# Side-chain substitutions in a minibinder against YtxJ

The target is the bacillithiol system protein YtxJ from Luteitalea.

Target sequence: MRVLTSLDALEAALASAASDPVLFFKHSETCGMSLQAHEEMRDLVADPEWPVPVYLVSVQASRPVSNAMAARFGVRHASPQVLLVRDGAVQWHTSHLAITVGAIHAAVNA

Starting minibinder sequence: SAPNGIRRKIRRVKSPDLSIEEKIREIREMIELVKRVLNEPNPQRARRLFRRFFEIDPRRVRRVSPEDLREDLQQELAALERLLREYERIRARQ

The predicted pose of the binder on its target:
């Protein structure tokens, strides 16, 4: 997973997702559900066949980036939260204990 | 790691080996731990309770303002309360 720590990095990631999607993962290092979701996301990207880039945003370390994501995507903030984004638009999102490898596979392959 | 910390409770709620009643109990206990931190008026004592219940790197907690910590915990509490209601509905259908 690649960590986003600035608004410029968020813009670069969005620009890279015009035709192929990317995943954003909002992670709270102080939240138990988010620690569990992080394990799911680690398992997801450990698959060498997984083709979708995953960007991690720490709510605590990069709060301005986390706030900008909610405003830009028009999706209410949650932590943990996963958003599938392509061409500047959220294709799918989920949060909390619904974040699983299986759910993400289904969303990407839909 | 503490056997009854928040992280272990989350894993137990996800476990296929627990009954719906056991999962509801774990969720209620997590809600209580979060509330105990939110209800502590002294910010330094609230941080100590948070570290104890969540077993989180002290350096992470020190950098998070009391206001931000409280806001983050309020969001976690709301999510846990929604989760509790979902599991209670599942139980009612059994």

All structures and binding effects described here come from computation, and none has been measured.

## Trial 1: K14M

The substitution K14M, in the binder's first helix, leaves predicted affinity about the same. Methionine lies against target Q36 as lysine does, which suggests that this contact needs a long side chain more than a positive charge. The starting design remains the best design so far.

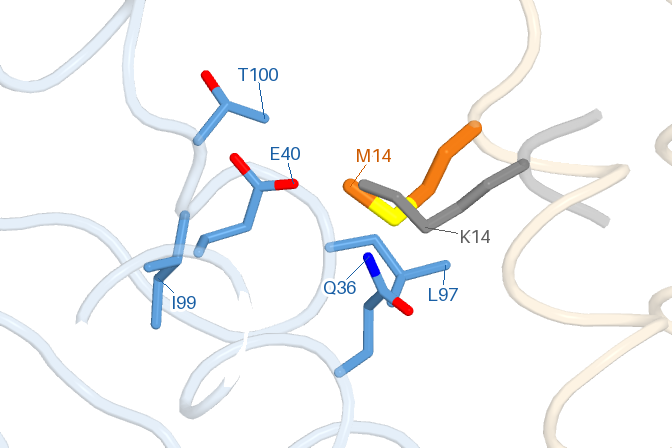
K14M is shown near target Q36, E40 and L97, with the old side chain gray, the new one orange and target residues blue. Here and below, any dashes link polar atoms that lie close in one sampled model; some don't hold up in repeat predictions, and the text doesn't count them.

## Trial 2: I6V

I6V, also in helix 1, gives a predicted loss. Isoleucine only grazes target G32, and valine, one carbon smaller, has no lasting contact with the target. The extra carbon may help fill the space beside the glycine, though so faint a contact is a thin explanation. I6 stays.

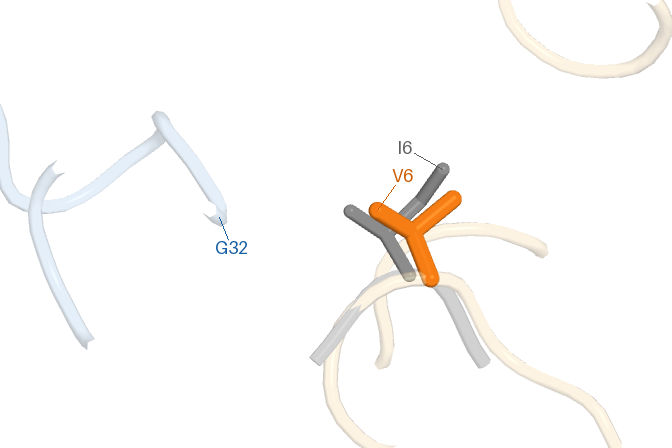
I6V is shown beside target G32.

## Trial 3: D72V

D72V, in helix 5, is strongly disfavored by the calculation. The aspartate forms a hydrogen bond to target Q60 and a salt bridge with target R63. Valine can supply neither, and the variant cannot be placed reliably on the target. This polar patch appears to need a polar partner, and D72 is retained.

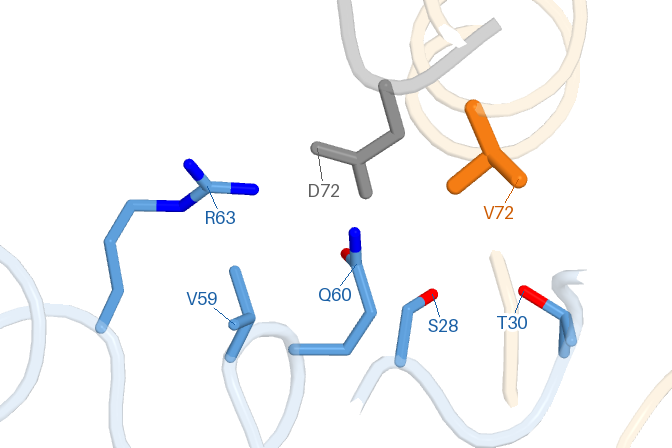
D72V is shown among target S28, T30, Q60 and R63.

## Trial 4: F50A

With F50A in helix 3, predicted affinity is lower. The phenyl ring rests against target T30, whereas alanine keeps no contact there. Threonine has a methyl group that a nonpolar surface can cover, and losing that cover probably outweighs the new hydrogen bonds to target S28 and the backbone of target S79. The substitution is dropped.

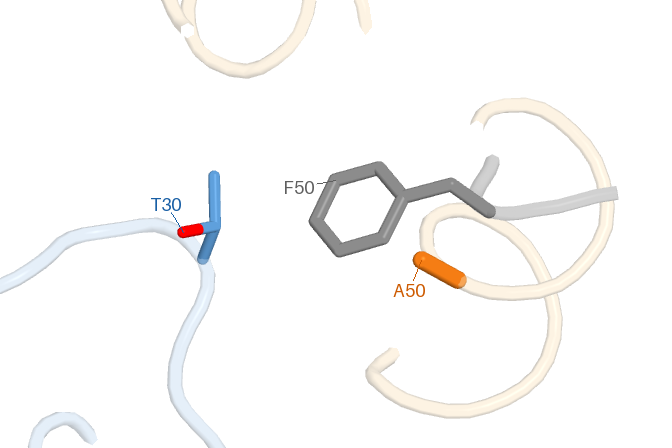
F50A is shown next to target T30.

## Trial 5: I6N, K14H and L83F

Combining I6N and K14H in helix 1 with L83F in helix 5 brings a large predicted loss. Beforehand, I6 skims target G32, K14 lies along target Q36 and L83 meets target L97. The variant has no dependable binding geometry, so the effects of added polarity, shorter reach and greater bulk cannot be separated. None is kept.

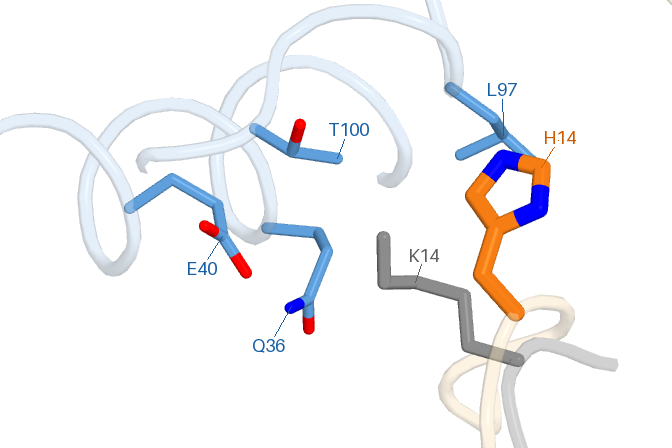
K14H is shown near target Q36, E40 and L97, with the variant superimposed on the earlier design's pose.

## Trial 6: D72Y

D72Y is computed to be very unfavorable. No trustworthy pose emerges once the helix 5 aspartate that engages target Q60 and R63 is replaced. Tyrosine can form hydrogen bonds, but it is neutral and much larger. Taken with the valine result, this points to a need for small size, negative charge or both. The starting design stands.

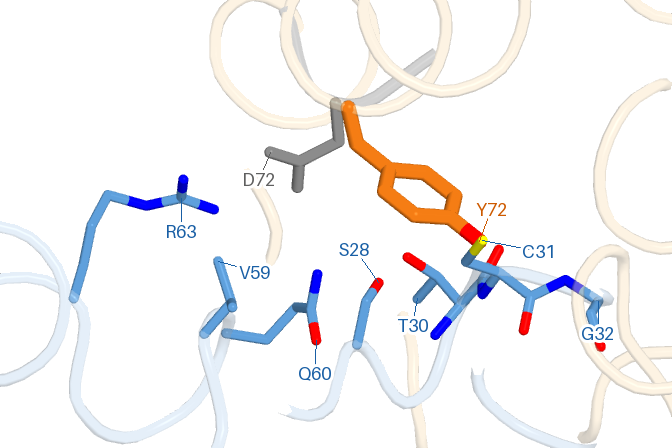
D72Y is shown among target S28, T30, Q60 and R63, with the variant overlaid on the earlier design's pose.

## Trial 7: R7M and R11M

The modelled interface deteriorates when helix 1 receives R7M and R11M. R7 leans on target L35 and forms a salt bridge with target E39. M7 keeps the leucine contact and adds target G32, but cannot pair with a charge. Position 11 merely brushes target Q36 either way. The lost salt bridge is a plausible cause, although neither substitution is tested alone. Both arginines stay.

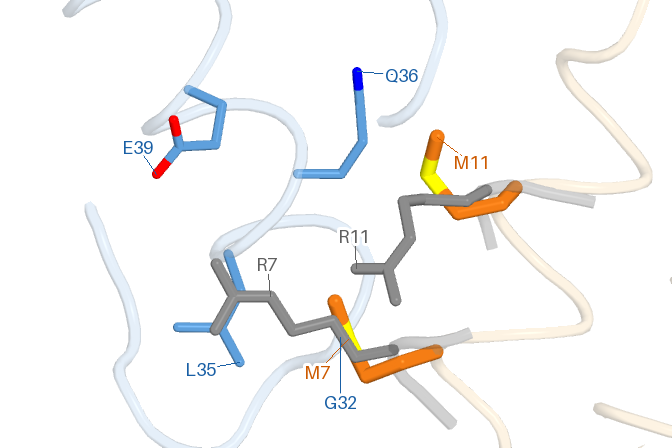
R7M and R11M are shown with target G32, L35, Q36 and E39.

## Trial 8: R62A

R62A, in helix 4, yields a predicted gain. Neither arginine nor alanine holds a contact with the target, though nearby V61 takes over from R60 in nestling against target E29. Alanine suits helices, and removing a charge from this arginine-rich stretch may help it settle, but the contacts do not establish a cause. The variant becomes the best design so far.

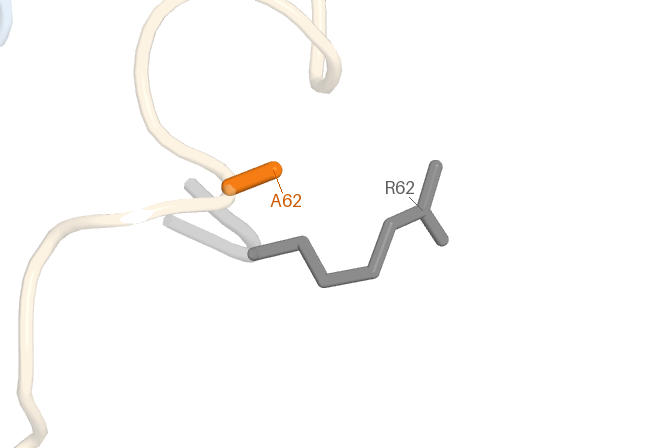
R62A is shown with the old binder overlaid on the new pose and no target residue near enough to draw.

## Trial 9: F50K and V64D

Predicted affinity is much lower with F50K in helix 3 and V64D in the loop before helix 5. K50 still reaches target T30, but D64 only skirts target T30 and Q60, where valine sat firmly against Q60. Binder D72 also loses its hydrogen bond to that glutamine. Both substitutions put charges at formerly nonpolar contacts, where shedding water is probably costly. Either could be responsible, and both are discarded.

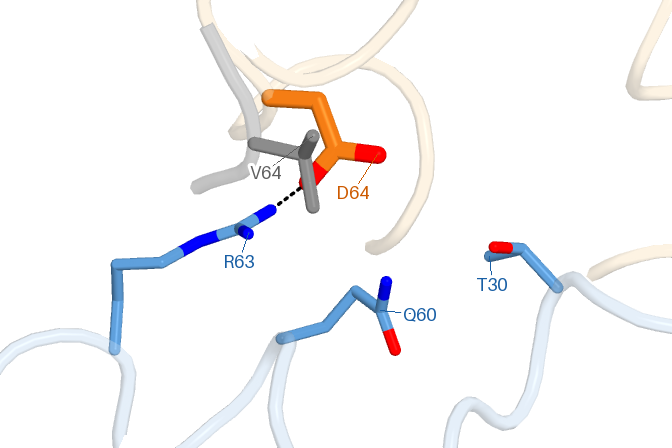
V64D is shown near target T30, Q60 and R63, with the old binder superimposed on the new pose.

## Trial 10: L80G

The calculation disfavors L80G in helix 5. Leucine makes a hydrophobic contact with target M33, which glycine can scarcely reach. Glycine also tends to destabilize helices, so the loss may reflect both an uncovered methionine and a looser helix. L80 is retained.

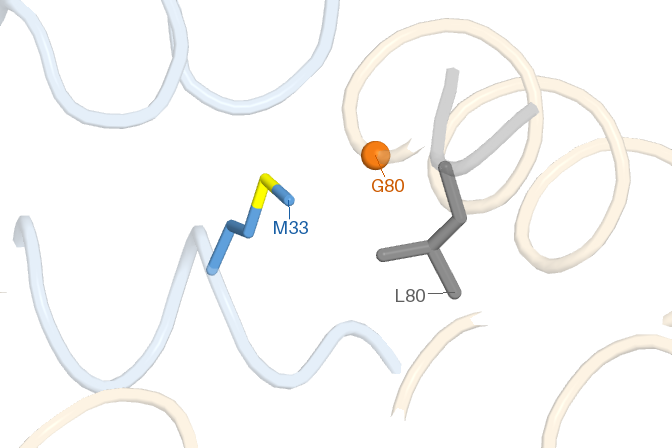
L80G is shown beside target M33.

## Trial 11: F50L, D68H and L69Q

F50L in helix 3, together with D68H and L69Q in helix 5, causes a large predicted loss. F50 and L69 both press against target T30, whereas L50 hardly reaches it and Q69 loses touch. H68 forms a hydrogen bond to target R63 in place of the aspartate's salt bridge. Nonpolar cover and charge pairing thus weaken together, and their shares are unknown. The set is dropped.

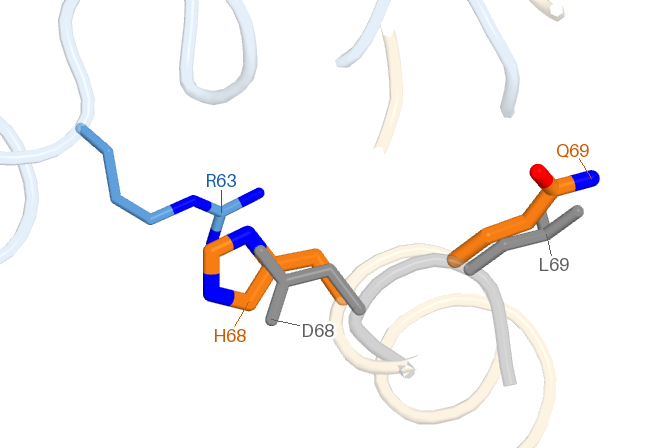
D68H and L69Q are shown with target R63, the old binder being overlaid on the new pose.

## Trial 12: K14E and L83V

The pair K14E and L83V is computed to be highly unfavorable. In the best design so far, K14 in helix 1 contacts target Q36 and L97, and L83 in helix 5 meets the same leucine. The variant finds no reliable placement. Charge reversal near target E40 and reduced reach toward target L97 are both possible reasons. Neither substitution is adopted.

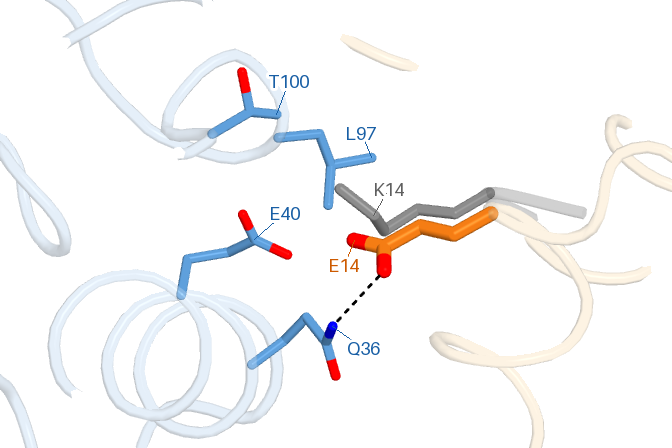
K14E is shown near target Q36, E40, L97 and T100.

## Trial 13: R11S and F54L

R11S in helix 1 and F54L in helix 3 together lower predicted affinity. In the current model R11 forms a salt bridge with target E39, which the short, neutral serine cannot replace. L54 settles against target T30, where phenylalanine loosely bordered target T30, G32 and L35. The lost charge pair may outweigh this closer fit, but the two effects are not isolated. Both are left behind.

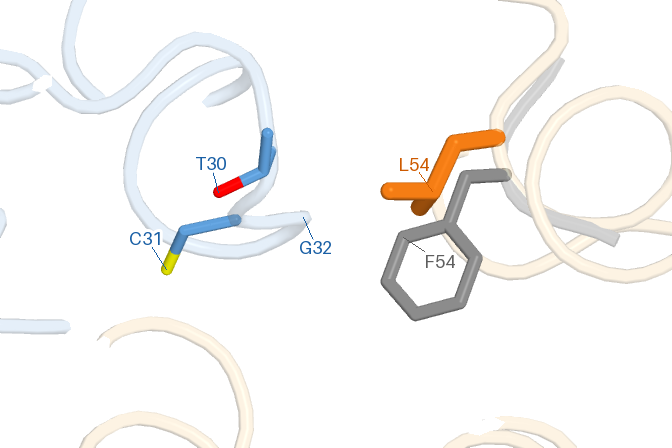
F54L is shown beside target T30, C31 and G32.

## Trial 14: I6Y, F54V and V64I

The modelled interface deteriorates sharply with I6Y in helix 1, F54V in helix 3 and V64I in a loop. Y6 now sits against target G32, and I64 adds target T30 to its contact with target Q60, while V54 keeps only a glancing contact with target L35. Meanwhile, target R63 loses its close fit with binder D68 and its salt bridge with binder D72. Added bulk may displace these polar partners, though no single substitution can be blamed. None is kept.

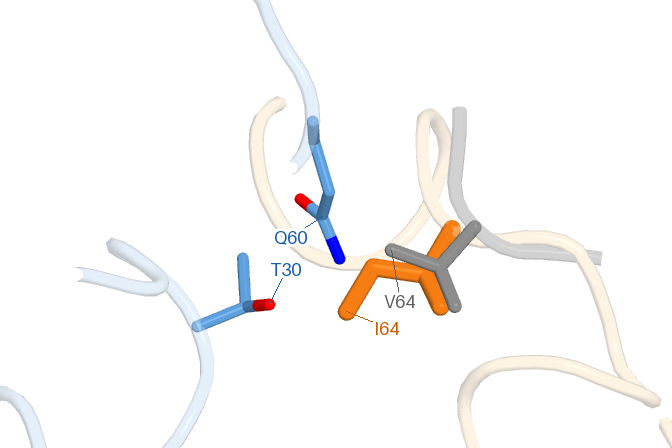
V64I is shown near target T30 and Q60, with the old binder placed on the new pose.

## Trial 15: A46Y, F54Q and S65P

A46Y and F54Q in helix 3, with S65P in the loop before helix 5, produce a large predicted gain. In place of phenylalanine's loose contacts, Q54 fits against target C31 and forms a hydrogen bond to the backbone of target G32. Glycine leaves its backbone accessible, which suits an amide partner. Binder I6 and R7 also close in on that glycine.

Positions 46 and 65 have no persistent target contact before or after, although tyrosine might support the fold and proline might stiffen the loop. Q54 offers the most visible explanation, but the credit belongs to the set. All three join R62A in the best design so far.

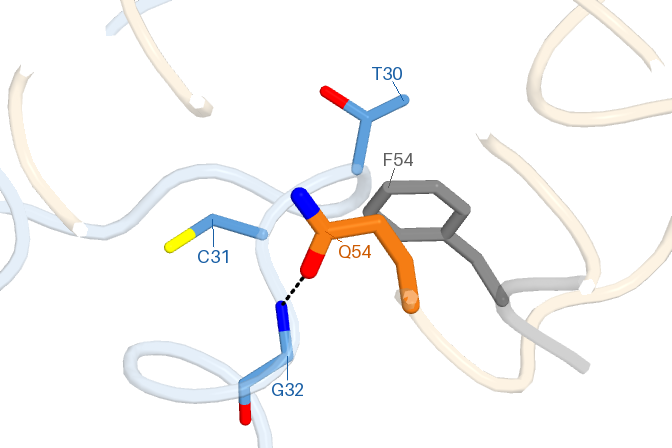
F54Q is shown with target T30, C31 and G32.

## Trial 16: K14M and V34I

K14M in helix 1 with V34I in helix 2 is favored by the calculation. K14 now only brushes target Q36, E40, L97 and T100, while methionine rests squarely on target Q36. Position 34 makes no sustained target contact with either side chain. Because K14M alone was neutral in trial 1, the gain may come from I34 acting within the binder, from the altered background, or from both. The two substitutions are carried forward.

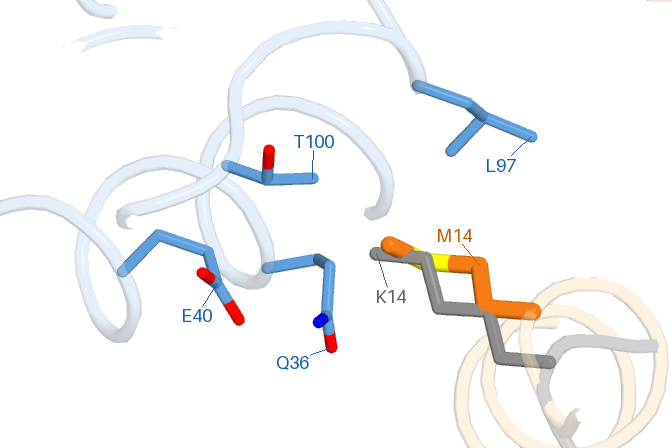
K14M is shown among target Q36, E40, L97 and T100.

## Trial 17: F50L

On its own, F50L in helix 3 makes predicted affinity much lower. Leucine fails to maintain the ring's contact with target T30, and the salt bridge between binder E71 and target R63 also disappears. As with alanine earlier, being nonpolar seems insufficient, and the reach and broad face of phenylalanine probably matter. F50 stays.

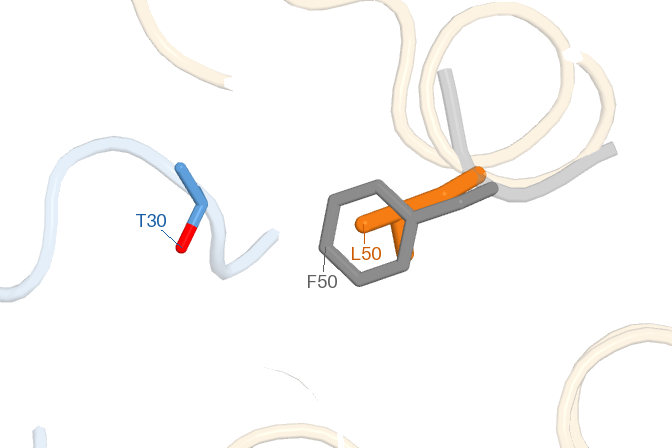
F50L is shown beside target T30.

## Trial 18: D72S and L80M

The helix 5 substitutions D72S and L80M are strongly disfavored by the calculation. D72 here forms hydrogen bonds to target S28, T30 and Q60 and lies against target C31. Serine bonds only to target T30, and binder D68 and E71 lose their salt bridges with target R63. M80 preserves leucine's contact with target M33. The earlier losses at position 72 make serine the likelier cause, without clearing methionine. Neither is adopted.

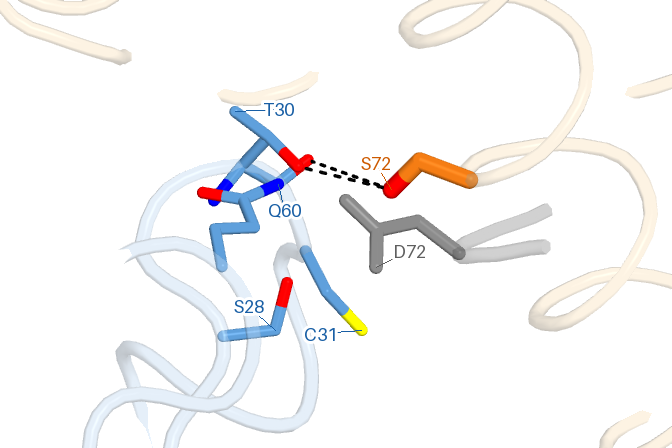
D72S is shown among target S28, T30, C31 and Q60.

## Trial 19: Q54I and E76A

A large predicted loss follows Q54I in helix 3 and E76A in helix 5. Both original residues lie against target C31 and form hydrogen bonds to the target backbone, Q54 at G32 and E76 at G32 and M33. Their nonpolar replacements keep only faint contacts. Backbone groups at the start of a helix lack partners within it, so leaving them unsatisfied plausibly explains the joint result. The pair is discarded.

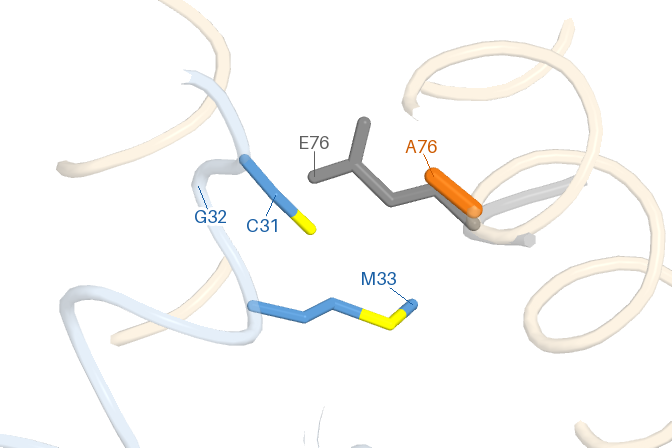
E76A is shown next to target C31, G32 and M33.

## The final design

The best design overall comes from trial 16 and carries K14M, V34I, A46Y, F54Q, R62A and S65P. Its predicted affinity is much higher than that of the starting design, and its interface is modelled with confidence.

Final sequence: SAPNGIRRKIRRVMSPDLSIEEKIREIREMIELIKRVLNEPNPQRYRRLFRRFQEIDPRRVARVPPEDLREDLQQELAALERLLREYERIRARQ

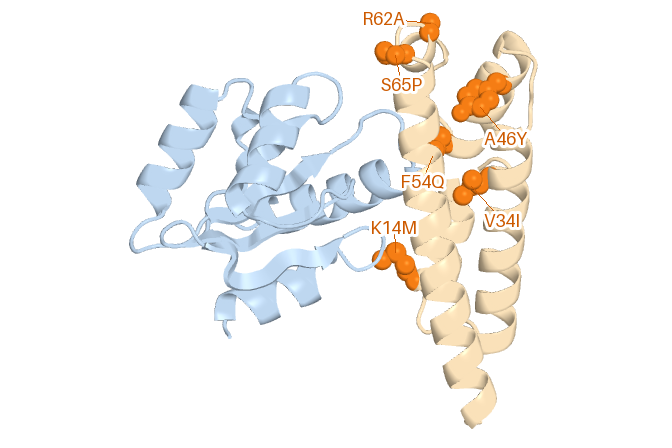
The whole final complex is shown with the target pale blue, the binder pale orange and the side chains that differ from the start as orange spheres.

## What the predictions favor against YtxJ

The predictions favor a binder that surrounds the target segment from S28 to M33 with well-placed hydrogen bonds. Binder position 72 is best served by aspartate, which links target S28, T30 and Q60. Glutamine at 54 and glutamate at 76 supply longer polar side chains that reach the backbone where the target helix begins.

Nonpolar contacts flank this polar center. Target T30 is covered by binder F50, I56 and L69, with the aromatic ring preferred at 50. Binder I10, A79 and L80 meet target M33, V64 meets target Q60, and M14 lies against target Q36. Complementary charges complete the interface, with acidic binder residues at 68 and 71 facing target R63 and arginine at 7 facing target E39.

The clearest things to avoid are a nonpolar or bulky residue at 72, a smaller aliphatic residue at 50, glycine at 80 and shortening I6. Combined substitutions also caution against stripping the polar groups from 54 and 76, placing charges at 50 and 64, or removing the arginines at 7 and 11. Finally, every predicted gain includes a substitution with no lasting target contact, so the calculations appear to reward changes in the supporting scaffold, provided the central contacts remain intact.